Interviewer: The target is the head-tail adaptor protein from Andrewesvirinae: MTQSGLLDRRIELGNIKWVTDDEGFQQQVFVPFAKPWAQIKNSEEPVEINDGKETVTVERVTFKIYYREGITKAMLVRYNKKEYQINGIFNPNFRNEYLILTASTENSRGNIASTGDQNG

The starting minibinder is: SAAARDFAILRRVQERQRGLSKEQMRELLREVRGELSPAARRLARGYYRRFGEDSDPLDVLDFLMKRARAAAQ

In silico complex, binder last:
């Protein structure tokens, strides 16, 4: 039994690498960089796109981790079967103790009406 | 407390990231092992058993710091 403290969720940070096969088709490969423990705080916000004709829900998340060299905004965070794009990296008071990664992903598109999380 | 002391030791290792390669960090983490509490050493052994002896030393460091901080509270 592990008692977790403030940083209680495992996340994966990594880079997207493009590889091209012999026929010229490109595909993305996720290359792991680090697997730290994080405190996760999230919220959702509606965002209008397509000149106000569509509303999507954006999930905004912060990941608080122990300081790690080499993290860049080009990286993605994988957690709970989702990938989040890093929007910001904050080093509180420049102490090199923690990093706060701000990240986001699009959860849904189209409308305010409920979507089909159908229970049988 | 022993957990607070562990955290301080591990924090000093964390601060060396800018000046050391990953292999040098692995060596440093191994070197400070003798200063860590028996509880922290058991956690490190468990981590290596579960994730392999070639684990990234920074992931090991991150795990040990997390556990030491939690135990200190």
């Amino acid at each position: 039994m592990t008692q977790s403290g403030l940083l209680d969720r495992r996340i994966e940070l990594g880079n997207i690498k493009w590889v091209t096969d012999d026929e010229g088709f490109q595909q993305q490969v996720f290359v792991p960089f680090a697997k730290p423990w994080a405190q996760i705080k999230n919220s959702e916000e509606p965002v209008e796109i397509n000149d106000g004709k569509e509303t999507v829900t954006v999930e905004r998340v912060t990941f608080k981790i122990y300081y790690r060299e080499g993290i860049t905004k080009a990286m993605l965070v994988r957690y709970n079967k989702k990938e989040y794009q890093i929007n910001g990296i904050f080093n509180p008071n420049f102490r090199n103790e923690y990093l706060i990664l701000t990240a986001s992903t699009e959860n849904s598109r189209g409308n305010i009406a409920s979507t089909g999380d159908q229970n049988g | 407390s022993a957990a607070a002391r562990d955290f301080a030791i591990l924090r000093r290792v964390q601060e060396r990231q800018r000046g050391l390669s990953k292999e040098q960090m692995r060596e440093l983490l191994r070197e400070v092992r003798g200063e860590l509490s028996p509880a922290a050493r058991r956690l490190a052994r468990g981590y290596y058993r579960r994730f392999g002896e070639d684990s990234d030393p920074l992931d090991v460091l991150d795990f040990l710091m997390k556990r030491a901080r939690a135990a200190a509270q």

All structures and binding outcomes here are computed predictions, not measurements.

What does R18H+D62V do to the binder?

Designer: Arg18 on helix 1 rests against target Glu69, while Asp62 on helix 4 touches target Pro36 and hydrogen-bonds to the Trp37 backbone. Predicted binding is greatly reduced, and no reliable pose emerges. Valine cannot make that hydrogen bond, which may contribute.

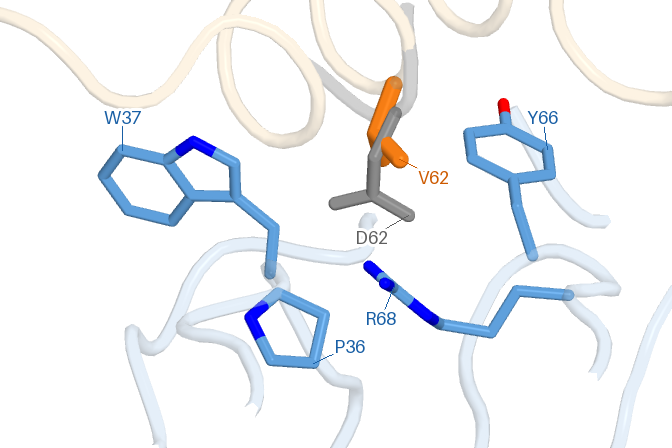
D62V near target Pro36, Trp37 and Arg68, with the old side chain gray, the new one orange and target residues blue. Each close-up shows one of several predicted models, with close polar atoms joined by dashes; only those that persist from model to model count as bonds in the text.

Interviewer: And Y47A+R67K?

Designer: Tyr47 on helix 3 hydrogen-bonds to target Arg10; Arg67 on helix 4 has no stable partner. The pair comes out far behind the start in the prediction. Its placement is uncertain, plausibly because alanine removes both ring and hydroxyl.

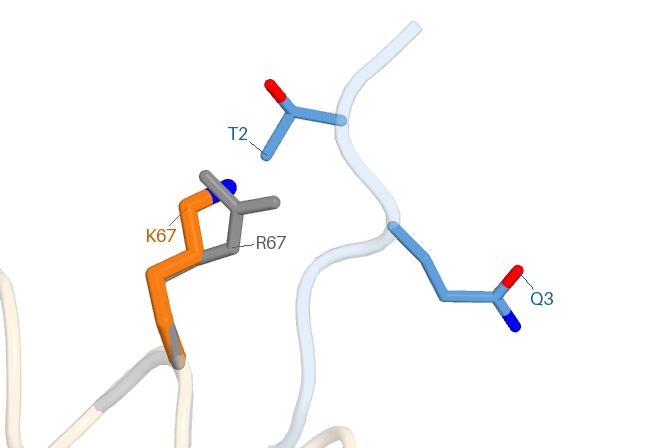
R67K overlaid on the earlier pose, near target Thr2 and Gln3.

Interviewer: What about F51Y+K66S?

Designer: Phe51 on helix 3 grazes target Arg10, and Lys66 on helix 4 lies against target Leu7 and Trp37. This is a predicted gain, so it becomes the best design so far. Binder Tyr51 and Tyr47 now meet target Trp37, and Ser66 hydrogen-bonds to the target's Leu7 backbone. The smaller serine may let the rings close around the tryptophan, though neither mutation is tested alone.

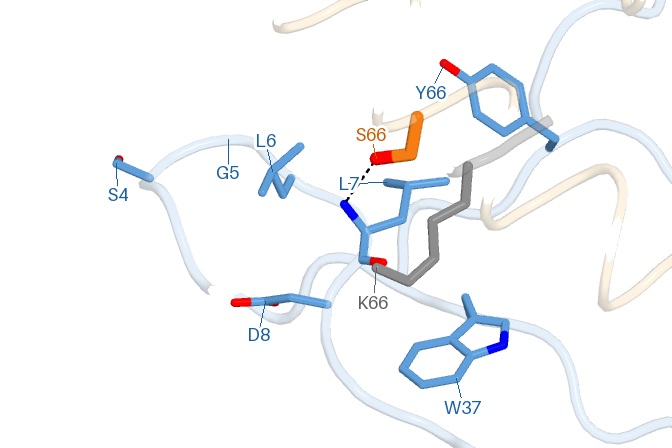
K66S beside target Leu7, Trp37 and Tyr66.

Interviewer: From there, how does F7I+R18K fare?

Designer: On helix 1, Phe7 leans on target Tyr66 and Arg18 forms a salt bridge with target Glu69. Predicted affinity is much lower, with no dependable pose. Both mutations keep the general chemistry, so the flat ring or arginine's reach may matter.

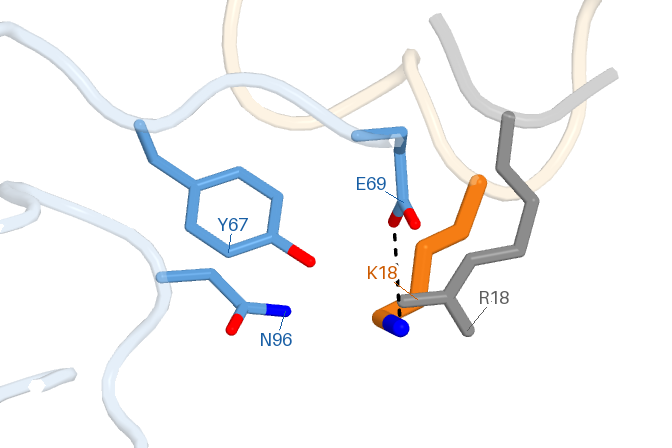
R18K near target Tyr67, Glu69 and Asn96.

Interviewer: What happens with Q17W+D59Q?

Designer: Gln17 on helix 1 hydrogen-bonds to the target backbone at Tyr67 and Glu69; Asp59 on helix 4 pairs with target Arg10 and Arg68. The calculation strongly disfavors the variant and cannot place it reliably. Tryptophan may be too bulky to reproduce those backbone bonds, and glutamine cannot form salt bridges.

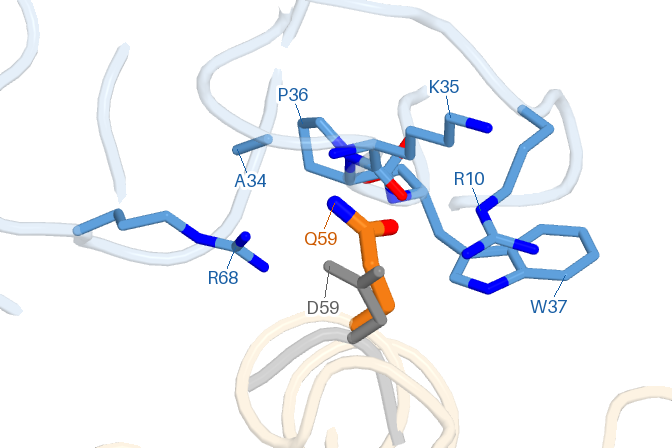
D59Q overlaid on the earlier pose, near target Arg10, Lys35 and Arg68.

Interviewer: And M25Y+R42E?

Designer: Neither Met25 on helix 2 nor Arg42 on helix 3 consistently touches the target. The result is a predicted loss. The replacements make no steady contact either, yet binder Tyr47 and Tyr51 lose their packing against target Trp37. Direct contacts don't explain this; the effect may be indirect.

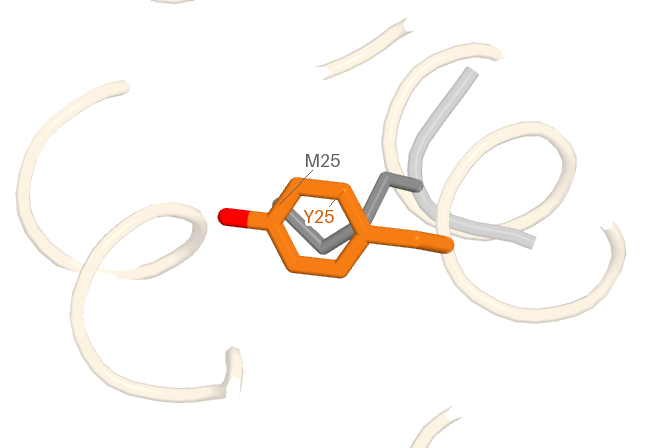
M25Y, with no target residue close enough to draw.

Interviewer: How about D59Q+R67Y?

Designer: Asp59 bridges target Arg10 and Arg68, and Arg67 now touches target Leu6. Predicted binding is sharply reduced, without a trustworthy pose. Both variants containing D59Q lose, suggesting glutamine fits poorly here, though each carries another mutation.

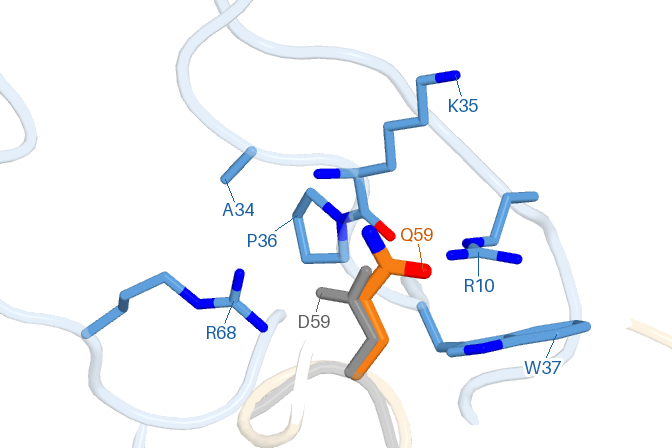
D59Q laid onto the earlier pose, beside target Arg10, Trp37 and Arg68.

Interviewer: What does F7R+F63Y give?

Designer: Phe7 contacts target Tyr66, and Phe63 on helix 4 contacts target Trp37. The predicted loss is large. Tyr63 keeps its contact, but Arg7 finds no steady partner, so the missing aromatic contact is the likelier cause.

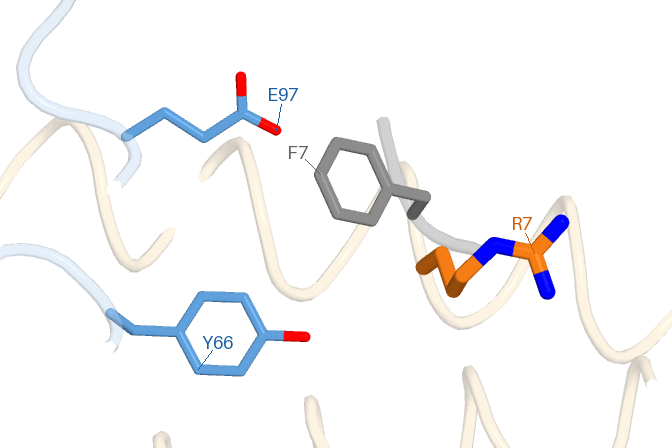
F7R near target Tyr66 and Glu97.

Interviewer: And F63L+M65V?

Designer: On helix 4, Phe63 sits against target Trp37 and Met65 against target Tyr66. This round comes out far behind in the prediction, with no clear placement. The shorter, branched side chains probably cover those rings less well.

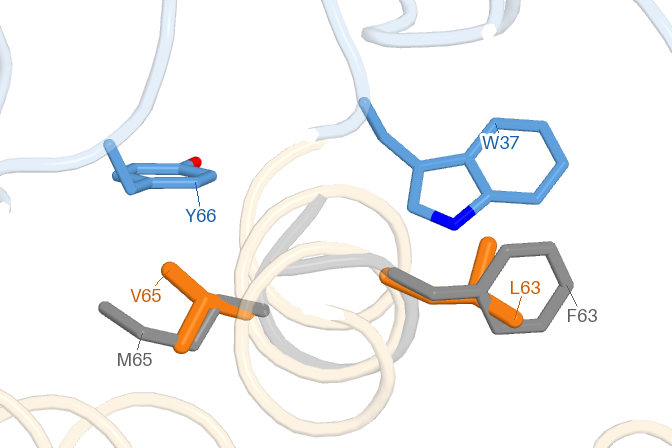
F63L+M65V overlaid on the earlier pose, with target Trp37 and Tyr66.

Interviewer: What comes of R11L+D59T?

Designer: Arg11 on helix 1 hydrogen-bonds to the target backbone at Arg95 and Asn96 and touches Glu97; Asp59 pairs with target Arg10 and Arg68. Predicted affinity is far lower, and the pose is unresolved. Leucine's side chain cannot hydrogen-bond, and branched threonine may reach the arginines poorly.

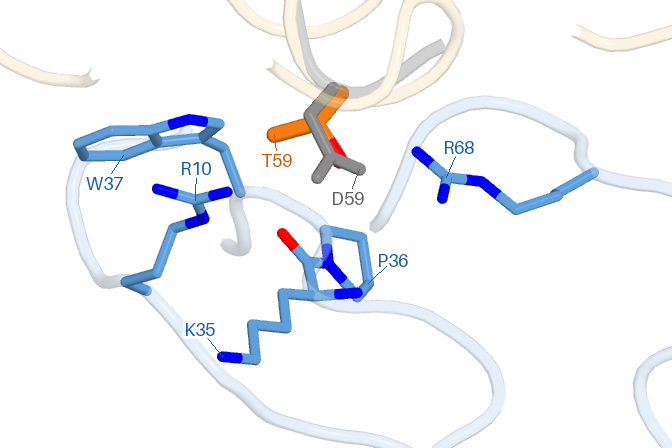
D59T overlaid on the earlier pose, near target Arg10 and Arg68.

Interviewer: How does E15R+D59N fare?

Designer: Glu15 on helix 1 has no regular contact, while Asp59 holds those same salt bridges. Predicted binding is greatly improved, and both mutations join the best design so far. Asn59 hydrogen-bonds to target Arg68, and binder Asp62 regains its bond to the target's Trp37 backbone. Arg15 sits near target Arg95, a like-charge pairing that doesn't explain the gain. Asparagine keeps aspartate's size and may let its neighbors settle better, but its contribution isn't isolated.

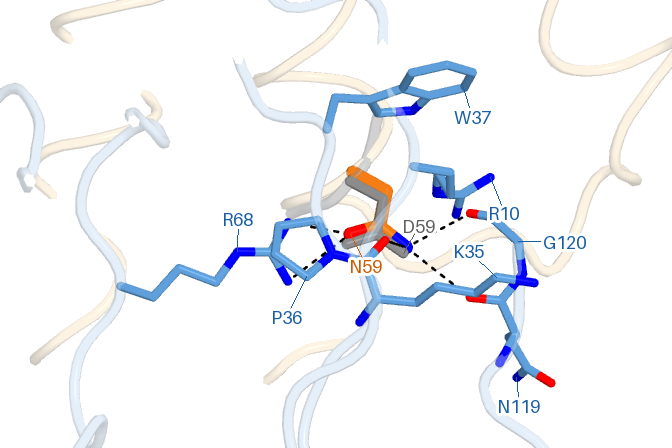
D59N among target Arg10, Trp37 and Arg68.

Interviewer: On that design, what about R18H+A70G?

Designer: Arg18 forms a salt bridge with target Glu69, and Ala70 on helix 4 brushes target Leu6. The pair is strongly disfavored by the calculation. His18 hydrogen-bonds to that glutamate but loses the salt bridge, and Gly70 makes no lasting contact. Weaker charge attraction or a helix loosened by glycine could be responsible.

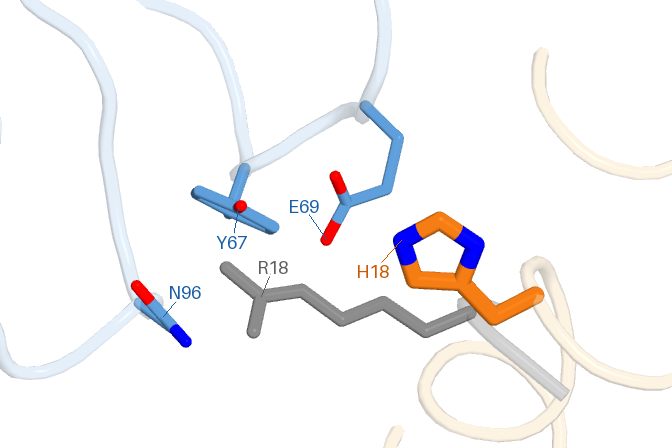
R18H beside target Tyr67, Glu69 and Asn96.

Interviewer: And D56H+D62F?

Designer: Asp56, in a binder loop, and Asp62 both pair with target Arg68; Asp62 also bonds to the target's Trp37 backbone. There is a large predicted loss and no credible pose. Removing both acids probably leaves the arginine poorly matched, and phenylalanine may crowd the site.

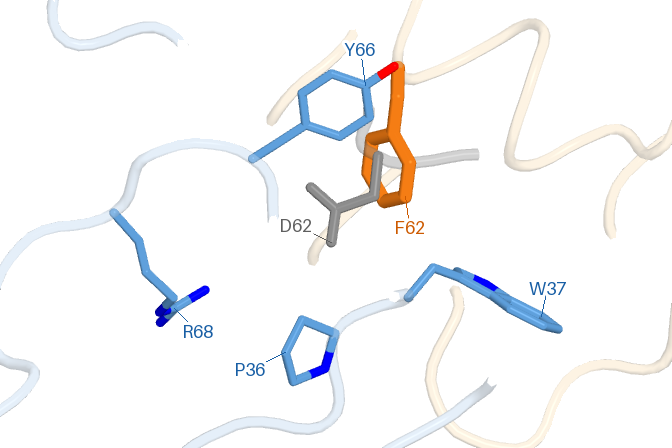
D62F near target Trp37, Tyr66 and Arg68.

Interviewer: What does N59D+D62E do?

Designer: Asn59 and Asp62 both engage target Arg68, with Asp62 also holding target Trp37. Predicted affinity is much lower. Yet Glu62 keeps the backbone bond and salt bridge, and Asp59 again pairs with target Arg10 and Arg68. The contacts offer no clear explanation; extra length or charge may strain the fit.

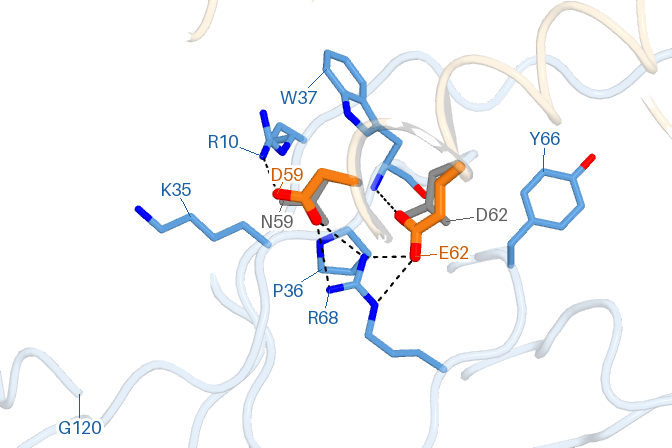
N59D+D62E among target Arg10, Trp37, Tyr66 and Arg68.

Interviewer: How about L58F+S66E?

Designer: Leu58 on helix 4 lies against target Arg68 and bonds to it through its own backbone; Ser66 bonds to the target's Leu7 backbone. The variant falls far behind in the prediction. It adopts a different pose, with Glu66 pairing with target Arg10 and Phe58 still touching target Arg68, but both hydrogen bonds gone. The larger side chains may not fit the earlier arrangement.

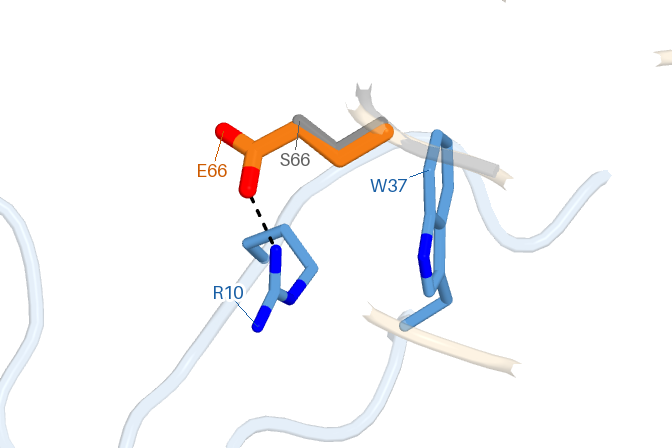
S66E near target Arg10 and Trp37, with the old binder laid onto the new pose.

Interviewer: And N59D+R67A?

Designer: Asn59 hydrogen-bonds to target Arg68, and Arg67 now bonds to the target's Leu7 backbone. Predicted binding is heavily reduced. Asp59 recovers its salt bridges, but binder Asp56 loses its own to target Arg68, and Ala67 has no stable contact. Both returns to aspartate lose, hinting that another acid is unwelcome here, although the accompanying mutations could also be responsible.

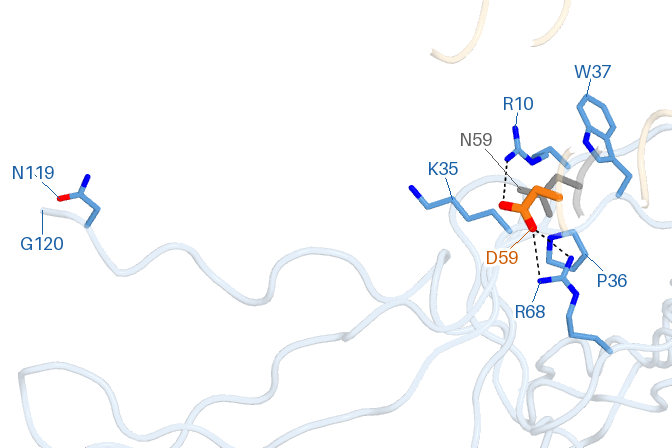
N59D near target Arg10, Lys35 and Arg68.

Interviewer: What happens with R11L+M65I?

Designer: Arg11 bonds to the target backbone at Arg95 and Asn96, and Met65 rests on target Tyr66. The calculation disfavors this by a wide margin and gives no reliable pose. Both positions may need long, flexible side chains to reach their partners.

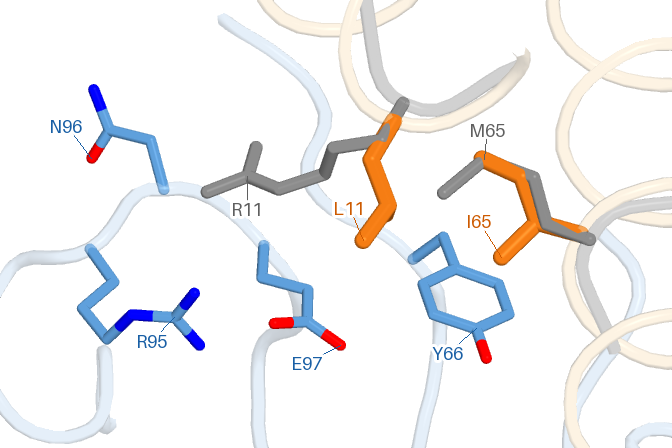
R11L+M65I overlaid on the earlier pose, with target Tyr66, Arg95, Asn96 and Glu97.

Interviewer: What about D54L+R69E?

Designer: Asp54, in a binder loop, has no steady partner, and Arg69 on helix 4 forms a salt bridge with target Glu97. This round comes out ahead in the prediction and becomes the best design so far. Glu69 hydrogen-bonds to target Tyr66 and Tyr98, while Leu54 only skims target Asn119. Binder Asp62 and Met65 also gain contacts with target Tyr66. A carboxylate suits tyrosine hydroxyls, which may outweigh the lost salt bridge, though D54L could contribute too.

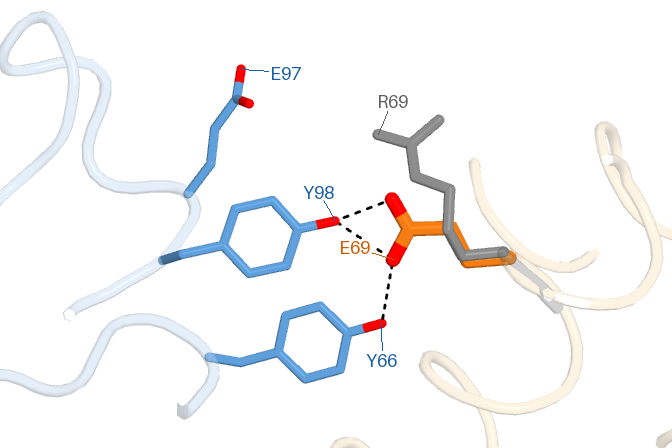
R69E beside target Tyr66, Glu97 and Tyr98.

Interviewer: And L58Y+S66R?

Designer: Leu58 touches target Arg68, while Ser66 nestles against target Leu7 and Tyr66. Predicted affinity is far lower. Tyr58 keeps the arginine contact and Arg66 still bonds to the target's Leu7 backbone, but the pose shifts, and binder Tyr47 and Tyr51 leave target Trp37. Added bulk probably pushes those rings apart.

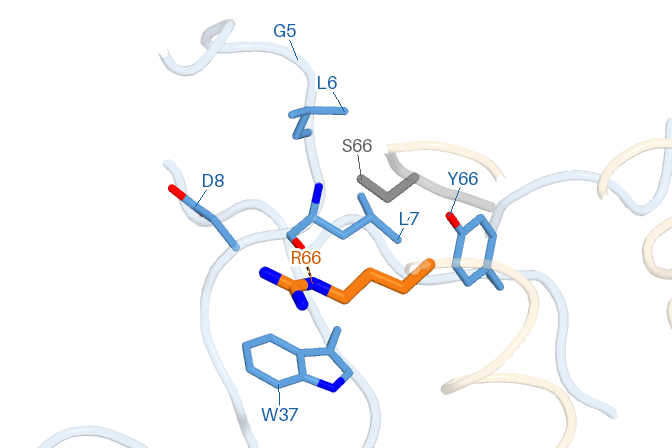
S66R near target Leu7, Trp37 and Tyr66.

Interviewer: Which design ranks best overall?

Designer: The one carrying E15R+F51Y+D54L+D59N+K66S+R69E, with predicted binding far above the start: SAAARDFAILRRVQRRQRGLSKEQMRELLREVRGELSPAARRLARGYYRRYGELSDPLNVLDFLMSRAEAAAQ

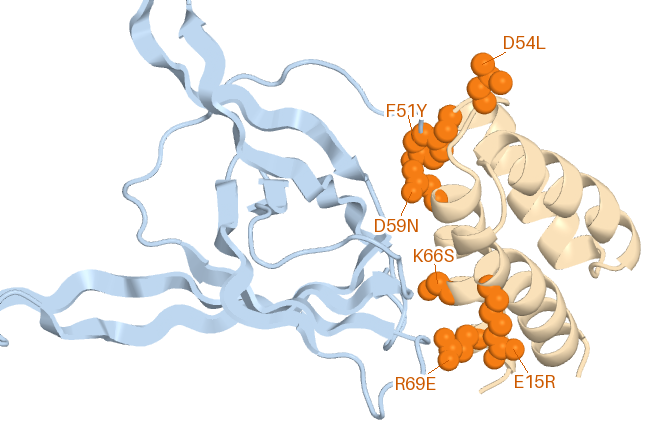
The final complex, with the target pale blue, the binder pale orange and side chains that differ from the start as orange spheres.

Interviewer: What does this target want from a binder?

Designer: The predictions favor enclosing target Trp37 with aromatic rings at binder positions 47, 51 and 63, and covering target Tyr66 with Phe7 and Met65. Around target Arg68, they favor binder Leu58, a neutral Asn59 and a short, acidic Asp62. A small Ser66 suits the target's Leu7 backbone, and binder Glu69 suits target Tyr66 and Tyr98. On helix 1, Gln14 and Gln17 bond to the target backbone, while the long Arg11 and Arg18 reach target Glu97 and Glu69.

The calculation disfavors variants that add bulk at binder positions 58, 62 or 66, strip the interface rings, branch position 65 or replace those helix 1 arginines. Extra salt bridges alone do not ensure a predicted gain. Because the mutations come in pairs, each single-position preference remains an inference.